Q: What surface does this 75-residue minibinder cover on its target, shikimate kinase from Eubacteriales?

The target is: MKKNLALIGMSGTLKSTVGRRLAKKLQLLFIDTDDMIEFETGRSIPEIFELAGEDYFRSLERKLVASLSDYDGAVISTGGGVGADDENMRALSEHCTVVWLDATPRTIFYRLKNTKRTRPKLEPFSLKKVEELCLLRKADYARHADVKIDTDFCNASRVAQKITDFLDCGVKLQNK

The starting binder is: NRELQRELERLEREFRRLPRNAENYDRARDIERKAYRFVNKYVGKFTKEQKQRIFELQNSLYDFIDRYREEAERR

Predicted complex (target, then binder):
């Protein structure tokens, strides 16, 4: 089993909430790549996009992701663009089991509709925009994931349990 | 490592003194960031006891953050 876990997938698939609960259950450290970028820059992700552009944000993201190989025993919640980037995923796959948290575009839309956060890649916000970004990224997530966990109709605790069940199945296949 | 031990104790003290309410949510996030940097600074250098204490600190921070996130974000 690899020393770290990475959660990839779209915004609105509960990555950070699940990641924190999973880290608690497994007694691992927790890291959120979007939070870390915001902490280091002192700016929100929408501000970074507005002031310096997406390419600059992606450069910060790649630098952070490259540094994560130093961790031993961490759950890493990644921004939605990380799993869509081959360079980032090559770096993470060396030391992480990769879990894709998925949901239908409709579920993602309703989860995000109720938040006040702006998501630059989903502006203007609509179900159609969510569908388009999901479609664009699906193949990348599927290519890099060791397992896909559906989050539709699930709370964060249940999703975390599904992940631990997957990990236990790889170690303990003793279900009678 | 005496410096590592002092930094760990400082983080634990900072969180222990933090009032448990939504008004201190941002301060809890600041402590979370400090804990992340501390873990990264000393990765691979923790004793078994220190790892357990770090785990307990991080868990307590996550529980605080989860508990008050929605209330803090409504403001």
């Amino acid at each position: 089993m690899k020393k770290n876990l990475a959660l990839i997938g779209m915004s609105g698939t509960l990555k950070s909430t699940v990641g924190r609960r999973l880290a608690k259950k497994l007694q691992l450290l927790f890291i959120d790549t979007d939070d870390m970028i915001e902490f280091e820059t002192g700016r929100s992700i929408p501000e970074i996009f507005e002031l310096a552009g997406e390419d600059y944000f992606r450069s910060l993201e790649r630098k952070l992701v490259a540094s994560l190989s130093d961790y031993d025993g961490a759950v890493i919640s990644t921004g939605g663009g990380v799993g869509a980037d081959d360079e980032n995923m090559r770096a993470l796959s060396e030391h992480c089991t990769v879990v894709w948290l998925d949901a239908t575009p409709r579920t993602i839309f309703y989860r995000l509709k109720n938040t006040k956060r702006t998501r630059p890649k989903l502006e203007p916000f609509s179900l159609k925009k969510v569908e388009e970004l999901c479609l664009l990224r699906k193949a990348d997530y599927a290519r890099h994931a060791d397992v896909k966990i559906d989050t539709d109709f699930c709370n964060a605790s249940r999703v975390a349990q599904k992940i631990t069940d997957f990990l236990d199945c790889g170690v303990k296949l003793q279900n009678k | 490592n005496r410096e590592l031990q002092r930094e760990l104790e400082r983080l634990e003290r900072e969180f222990r003194r933090l009032p448990r309410n939504a008004e201190n949510y941002d301060r809890a996030r600041d402590i979370e960031r400090k804990a992340y940097r501390f873990v990264n600074k000393y990765v691979g250098k923790f004793t078994k006891e220190q790892k357990q204490r770090i785990f307990e600190l991080q868990n307590s921070l996550y529980d605080f953050i989860d508990r008050y996130r929605e209330e803090a974000e409504r403001r």

A: The binder's second and third helices lie across the target strand carrying Leu29 and Phe30. Around it, they reach target Arg20 and Lys24 on one helix, Met36 and Phe39 on another, and Tyr71 in a loop. All structures and changes in binding discussed here are computed, not measured.

Q: Each variant builds on the best design so far, the incumbent. Does Arg37Gln + Ile54Leu make a better binder?

A: Arg37, on helix 2, grazes target Phe39 and Glu40, while Ile54, on helix 3, rests on target Leu29. The pair is predicted to bind better and becomes the incumbent. Gln37 has no lasting contact and Leu54 only brushes Leu29, so the contacts don't explain the gain.

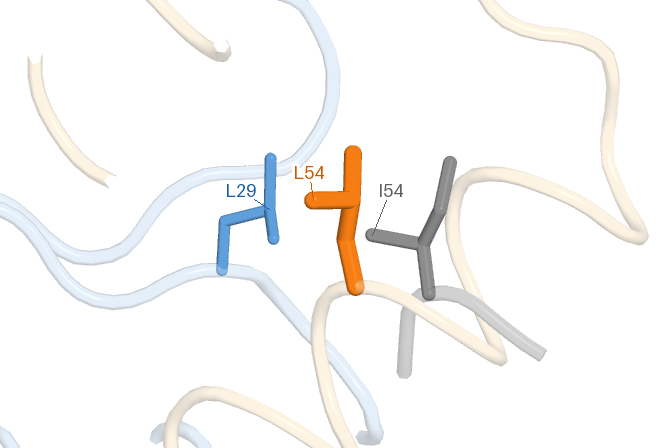
Ile54Leu beside target Leu29, with the old side chain gray, the new one orange and the target blue. Throughout, dashed lines are the polar contacts of just the one model drawn; some don't hold up in repeat predictions, and the text doesn't count them.

Q: Arg33, on helix 2, lies against target Phe39. How does Arg33Trp fare?

A: Predicted binding is severely impaired, so Arg33 stays. The binder can no longer be placed reliably, leaving no contacts to interpret. Perhaps the rigid indole cannot fit where a flexible arginine does.

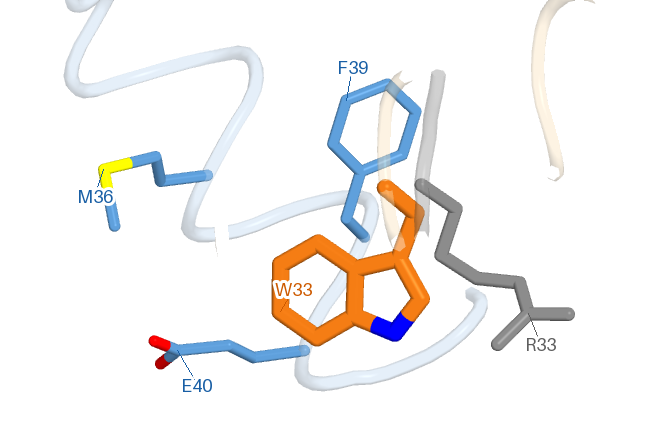
Arg33Trp with target Met36, Phe39 and Glu40.

Q: Is Val43Ala + Phe55Tyr an upgrade?

A: Val43, in a loop, touches target Asp70 and Tyr71, and Phe55, on helix 3, touches target Lys24 and Gln27. The prediction is a sidegrade, and neither is kept. Ala43 retains both partners, but Tyr55 only Gln27. New backbone hydrogen bonds to target Asp70 and Tyr71 may offset losses elsewhere, including binder Asp66's salt bridge to target Arg20.

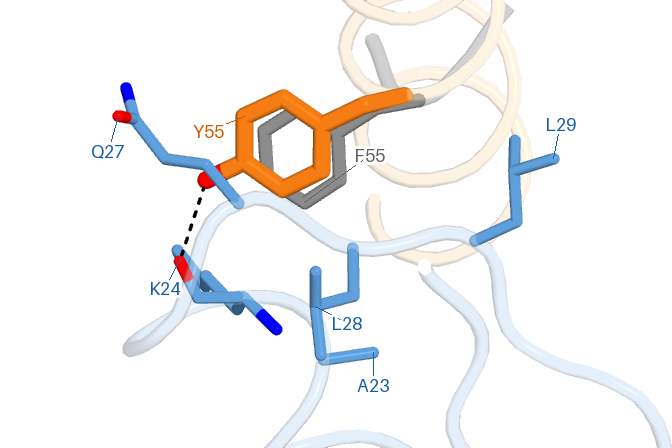
Phe55Tyr with target Lys24, Gln27 and their neighbours.

Q: Does Phe15Arg + Arg17Ala strengthen the binder's hold?

A: Both sit on helix 1, without persistent target contacts. Modelled binding stays roughly where it is, and the incumbent stands. The replacements don't engage the target either, which probably explains the indifference.

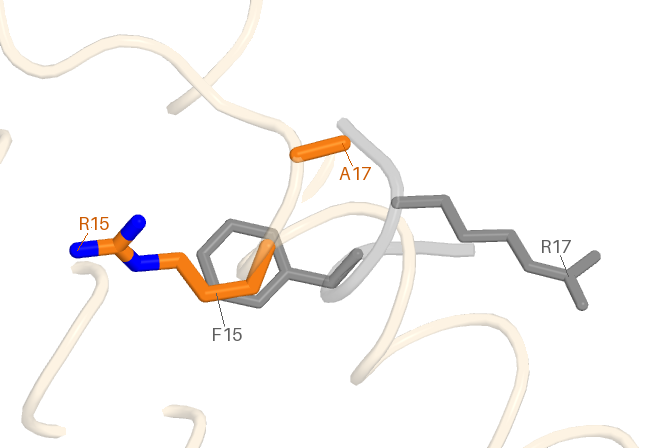
Phe15Arg + Arg17Ala, with no target residue near enough to draw.

Q: Does Tyr62Phe + Phe64Val, on helix 3, enhance binding?

A: Tyr62 leans on target Arg20 and Phe30, while Phe64 has no regular target partner. Computed binding is essentially unaltered, so the pair is dropped. Phe62 keeps both contacts, suggesting that the ring does the packing and the hydroxyl is dispensable.

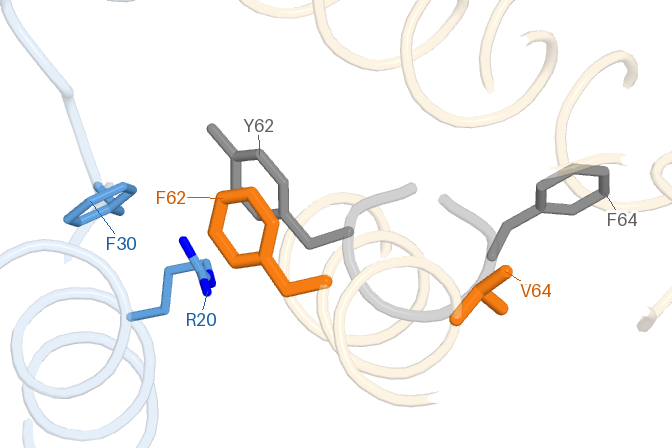
Tyr62Phe + Phe64Val with target Arg20 and Phe30.

Q: Does Asn59Gln + Tyr62Phe make a better binder?

A: Asn59, also on helix 3, meets target Lys24, and Tyr62 meets target Arg20 and Phe30. The predicted binder is far better, and both mutations carry forward. The new residues keep those partners, while binder Asp66 loses its salt bridge to Arg20. Since Phe62 brings no gain in the previous pairing, glutamine's longer reach toward Lys24 may matter, but neither mutation is tested alone.

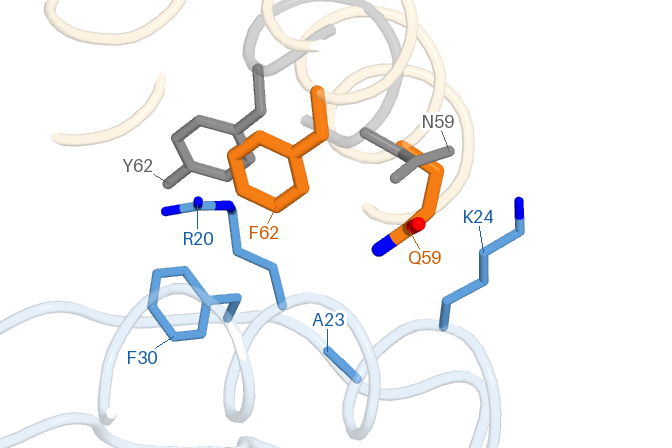
Asn59Gln + Tyr62Phe with target Arg20, Ala23, Lys24 and Phe30.

Q: Gln37 now rests on target Phe39. What comes of the reversal Gln37Arg?

A: Predicted binding is about unchanged, and Gln37 remains. Arginine again just skims target Phe39 and Glu40. This hints that Leu54 accounts for the earlier gain, though the background now differs.

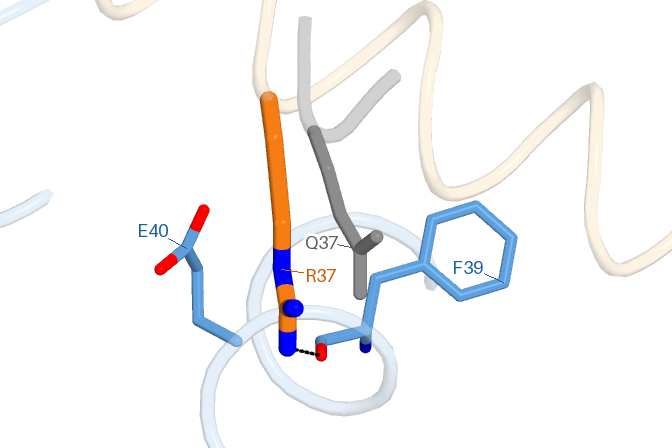
Gln37Arg with target Phe39 and Glu40.

Q: Is Tyr36Phe + Phe55Lys an upgrade?

A: Tyr36, on helix 2, contacts target Asp35 and Phe39, while Phe55 covers target Lys24, Gln27 and Leu28. This is a large predicted downgrade and is discarded. Phe36 touches target Phe30 and Asp35. Lys55 hydrogen-bonds to the backbone of target Gln27 but leaves Lys24. Replacing a ring with a positive charge near that lysine could be costly, although the lost hydroxyl at 36 may contribute.

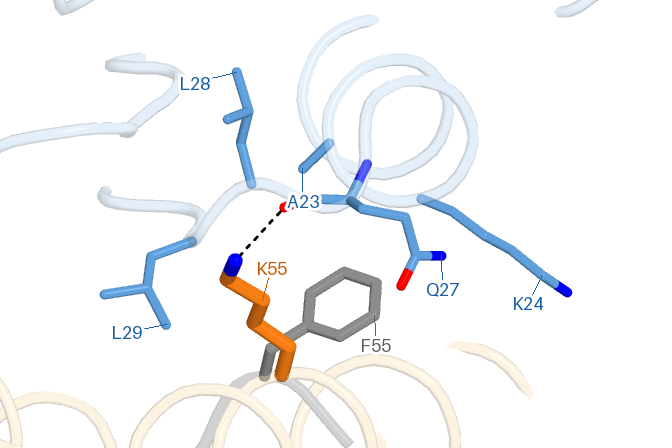
Phe55Lys with target Lys24, Gln27, Leu28 and Leu29.

Q: Does Leu54Phe + Gln58Trp tighten the grip?

A: Leu54 sits on target Leu29, and Gln58, a helical turn away, lies against target Phe30 and hydrogen-bonds to its backbone. Modelled binding gets much weaker, so the incumbent stays. Both new rings touch Leu29, and Trp58 still bonds to the Phe30 backbone. The contacts show no obvious fault, but two bulky rings may crowd the strand.

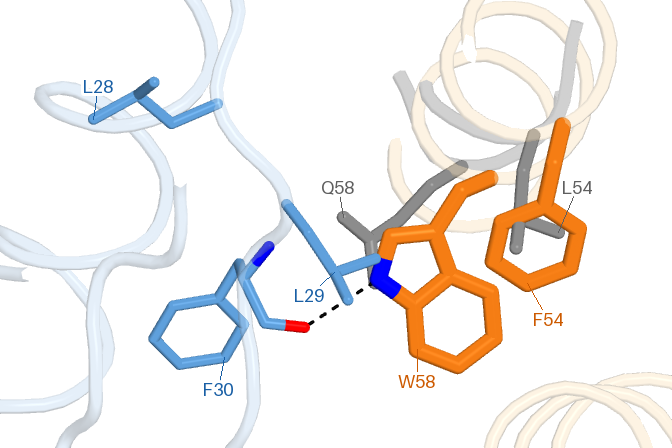
Leu54Phe + Gln58Trp with target Leu28, Leu29 and Phe30.

Q: Does Gln59Arg + Asp63Ser enhance binding?

A: Gln59 presses against target Lys24, which Asp63, on the same helix, lightly touches. Expected binding falls sharply, and the pair is rejected. Arg59 still meets Lys24, but Ser63 makes no steady contact and binder Phe55 loses that lysine. Adding a positive charge and removing a negative one beside a lysine plausibly creates repulsion.

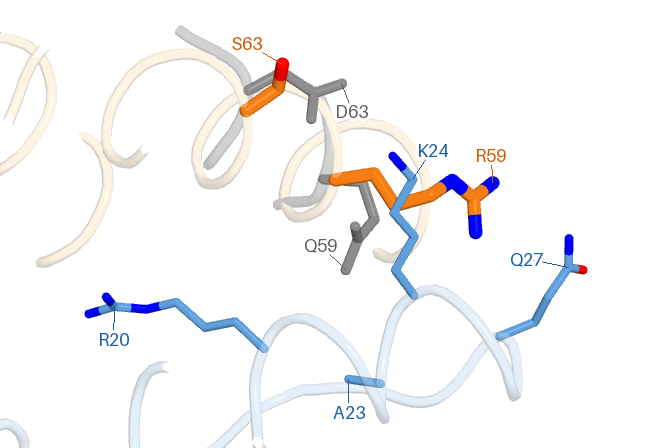
Gln59Arg + Asp63Ser with target Arg20, Ala23, Lys24 and Gln27.

Q: Gln58 hydrogen-bonds to the backbone of target Phe30. Does Gln58Ile alone make a better binder?

A: No, a far worse one by prediction, so Gln58 stays. Isoleucine scarcely reaches target Leu29 and Phe30, and its side chain cannot hydrogen-bond. An exposed strand backbone favors a polar partner. As the Trp58 variant keeps the bond yet fares badly, a slender shape may matter too.

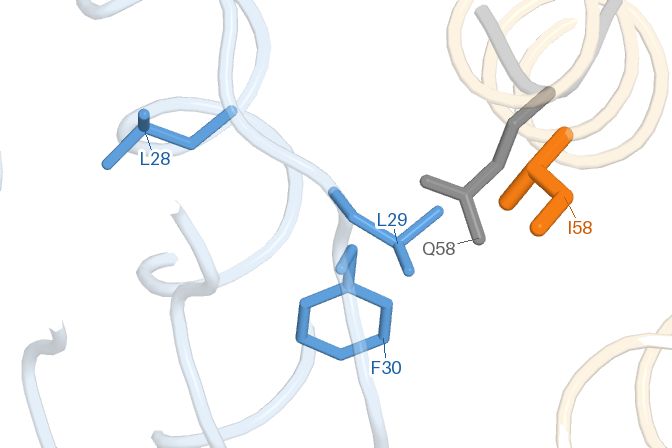
Gln58Ile with target Leu28, Leu29 and Phe30.

Q: Val43 nestles against target Asp70 and Tyr71. How would you characterise Val43Tyr?

A: Computed binding is impaired, and the mutation is dropped. Tyrosine touches the same residues, so its extra bulk finds no new partner and may fit the loop less comfortably.

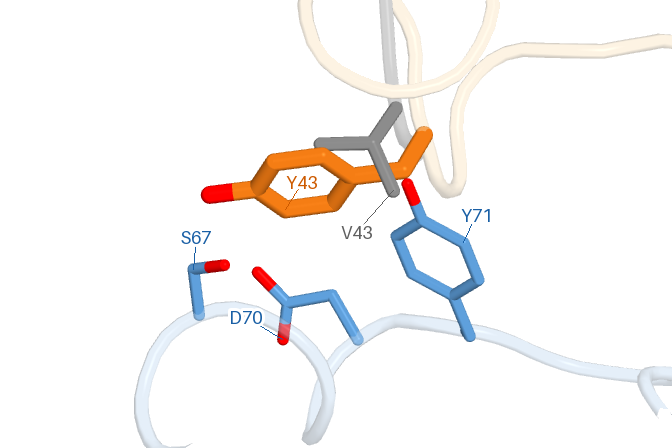
Val43Tyr with target Ser67, Asp70 and Tyr71.

Q: Asn40, on helix 2, touches target Met36. Is Asn40Leu an upgrade?

A: Yes, a predicted upgrade, and the new incumbent. Leu40 keeps Met36 and adds target Leu64, a greasy patch that likely suits leucine better than an amide. Nearby, binder Tyr36 gains a hydrogen bond to target Phe30's backbone, and binder Val39 reaches target Leu29.

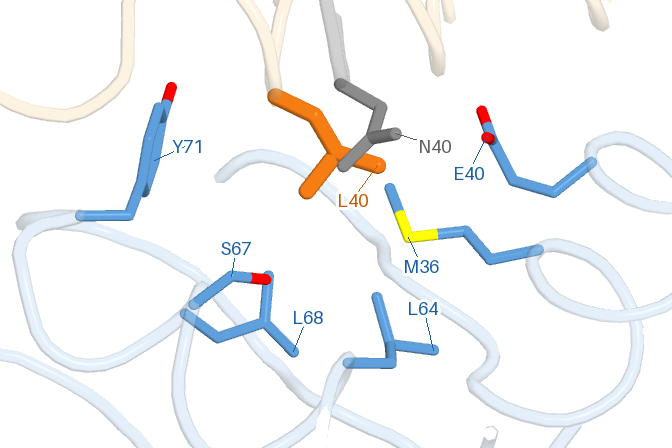
Asn40Leu with target Met36, Leu64 and surrounding residues.

Q: Val43 still contacts target Asp70 and Tyr71. Does Val43Ile strengthen the hold?

A: Yes, modelled binding strengthens, and Ile43 is kept. It retains both partners and reaches target Leu68, while binder Lys51 gains contact with Tyr71. One extra carbon seems to fill a hydrophobic space that neither alanine nor the flat tyrosine ring exploits.

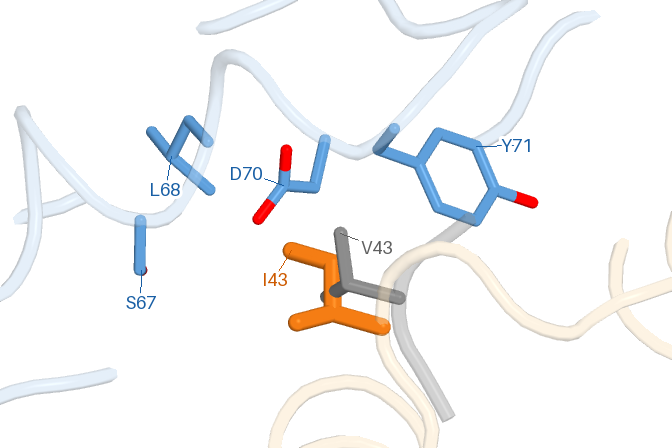
Val43Ile with target Ser67, Leu68, Asp70 and Tyr71.

Q: Does Lys51Glu + Leu54Gly enhance binding?

A: Lys51, on helix 3, lies along target Tyr71 and hydrogen-bonds to target Asp72's backbone. Leu54 brushes target Leu29 and Tyr71. Predicted binding is greatly reduced, so both stay as they are. Glu51 loses its grip, Gly54 hardly meets Leu29, and binder Leu40 leaves target Leu64. Glutamate may be repelled by target Asp70 and Asp72, and glycine may loosen the helix, but their shares can't be separated.

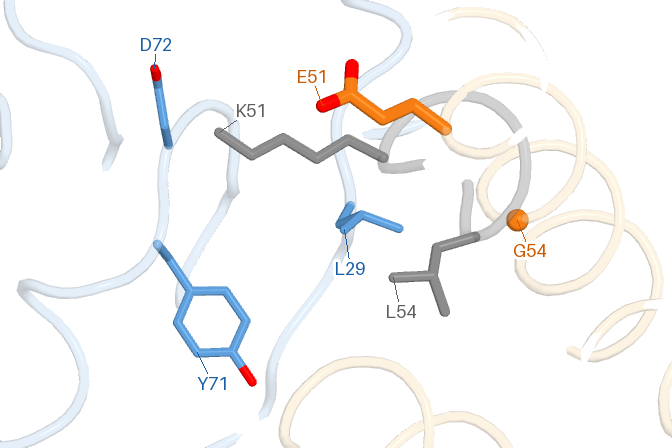
Lys51Glu + Leu54Gly with target Leu29, Tyr71 and Asp72.

Q: Does Tyr36Gly + Glu56Val make a better binder?

A: Tyr36 bonds to target Phe30's backbone and touches target Ile31, Met36 and Phe39. Glu56, on helix 3, has no stable target contact. The prediction is far worse, and the incumbent holds. Gly36 merely grazes Met36, Val56 engages nothing on the target, and binder Ile43 loses target Leu68. The missing ring may leave a gap, or valine, a poor helix former, may unsettle the binder.

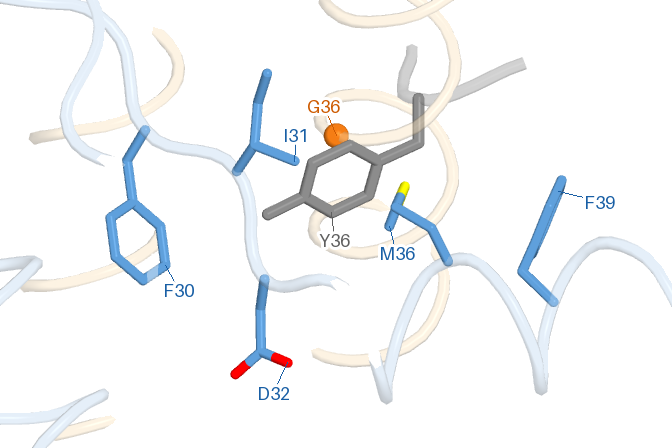
Tyr36Gly with target Phe30, Ile31, Asp32, Met36 and Phe39.

Q: What is the outcome of Ala35Phe + Tyr36Gly?

A: Ala35, on helix 2, has no consistent target partner, while Tyr36 again engages target Phe30, Ile31, Met36 and Phe39. Predicted binding improves, and both mutations are kept. Phe35 settles on target Leu29, Gly36 skims Met36 and Phe39, and binder Gln37 gains contact with Phe39. Losing Tyr36 is therefore tolerable in some settings. The new ring may compensate from next door, perhaps using room that glycine frees, though neither effect is isolated.

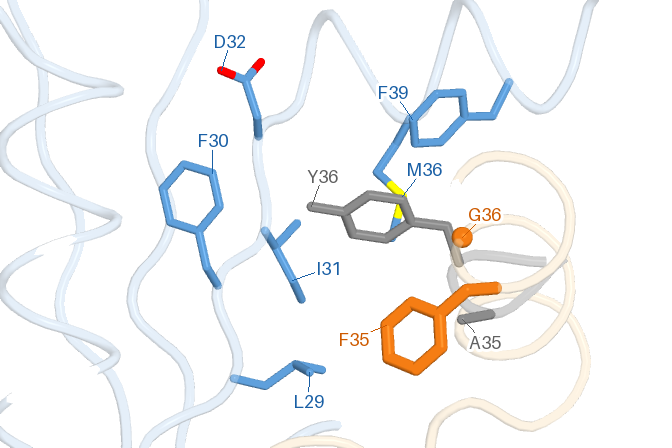
Ala35Phe + Tyr36Gly with target Leu29, Phe30, Met36, Phe39 and their neighbours.

Q: Which design is best overall?

A: That one, carrying Ala35Phe + Tyr36Gly + Arg37Gln + Asn40Leu + Val43Ile + Ile54Leu + Asn59Gln + Tyr62Phe. It is predicted to bind far better than the start, with a confidently modelled interface.

Its sequence is: NRELQRELERLEREFRRLPRNAENYDRARDIERKFGQFVLKYIGKFTKEQKQRLFELQQSLFDFIDRYREEAERR

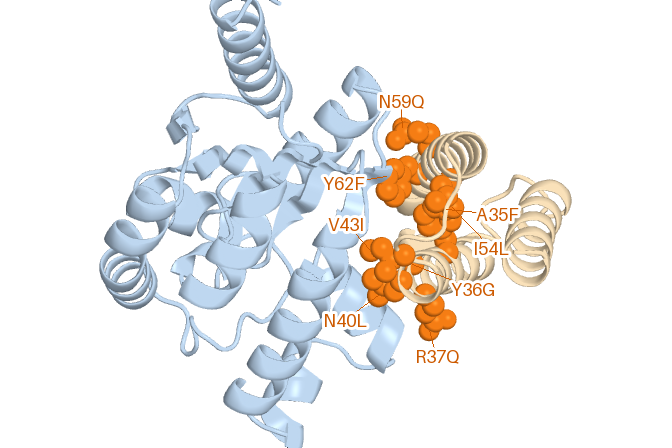
The final complex, with the target pale blue, the binder pale orange and the mutated side chains as orange spheres.

Q: What does this target want from a binder?

A: The predictions favor hydrophobic packing around a polar anchor, binder Gln58, which bonds to target Phe30's backbone. On one side, they favor medium aliphatic residues: Leu40 against target Met36 and Leu64, and Ile43 against target Leu68 and Tyr71, with binder Lys51 alongside. On the other, they favor rings at 55 and 62 and a neutral Gln59, together covering target Arg20, Lys24 and Phe30. Phe35 over target Leu29 works when paired with Gly36, and Arg33 is worth keeping on target Phe39.

They disfavor tryptophan at binder position 33, tyrosine at 43 and isoleucine at 58. Paired mutations also caution against added positive charge near target Lys24, large rings at both 54 and 58, and an acid at 51 combined with glycine at 54.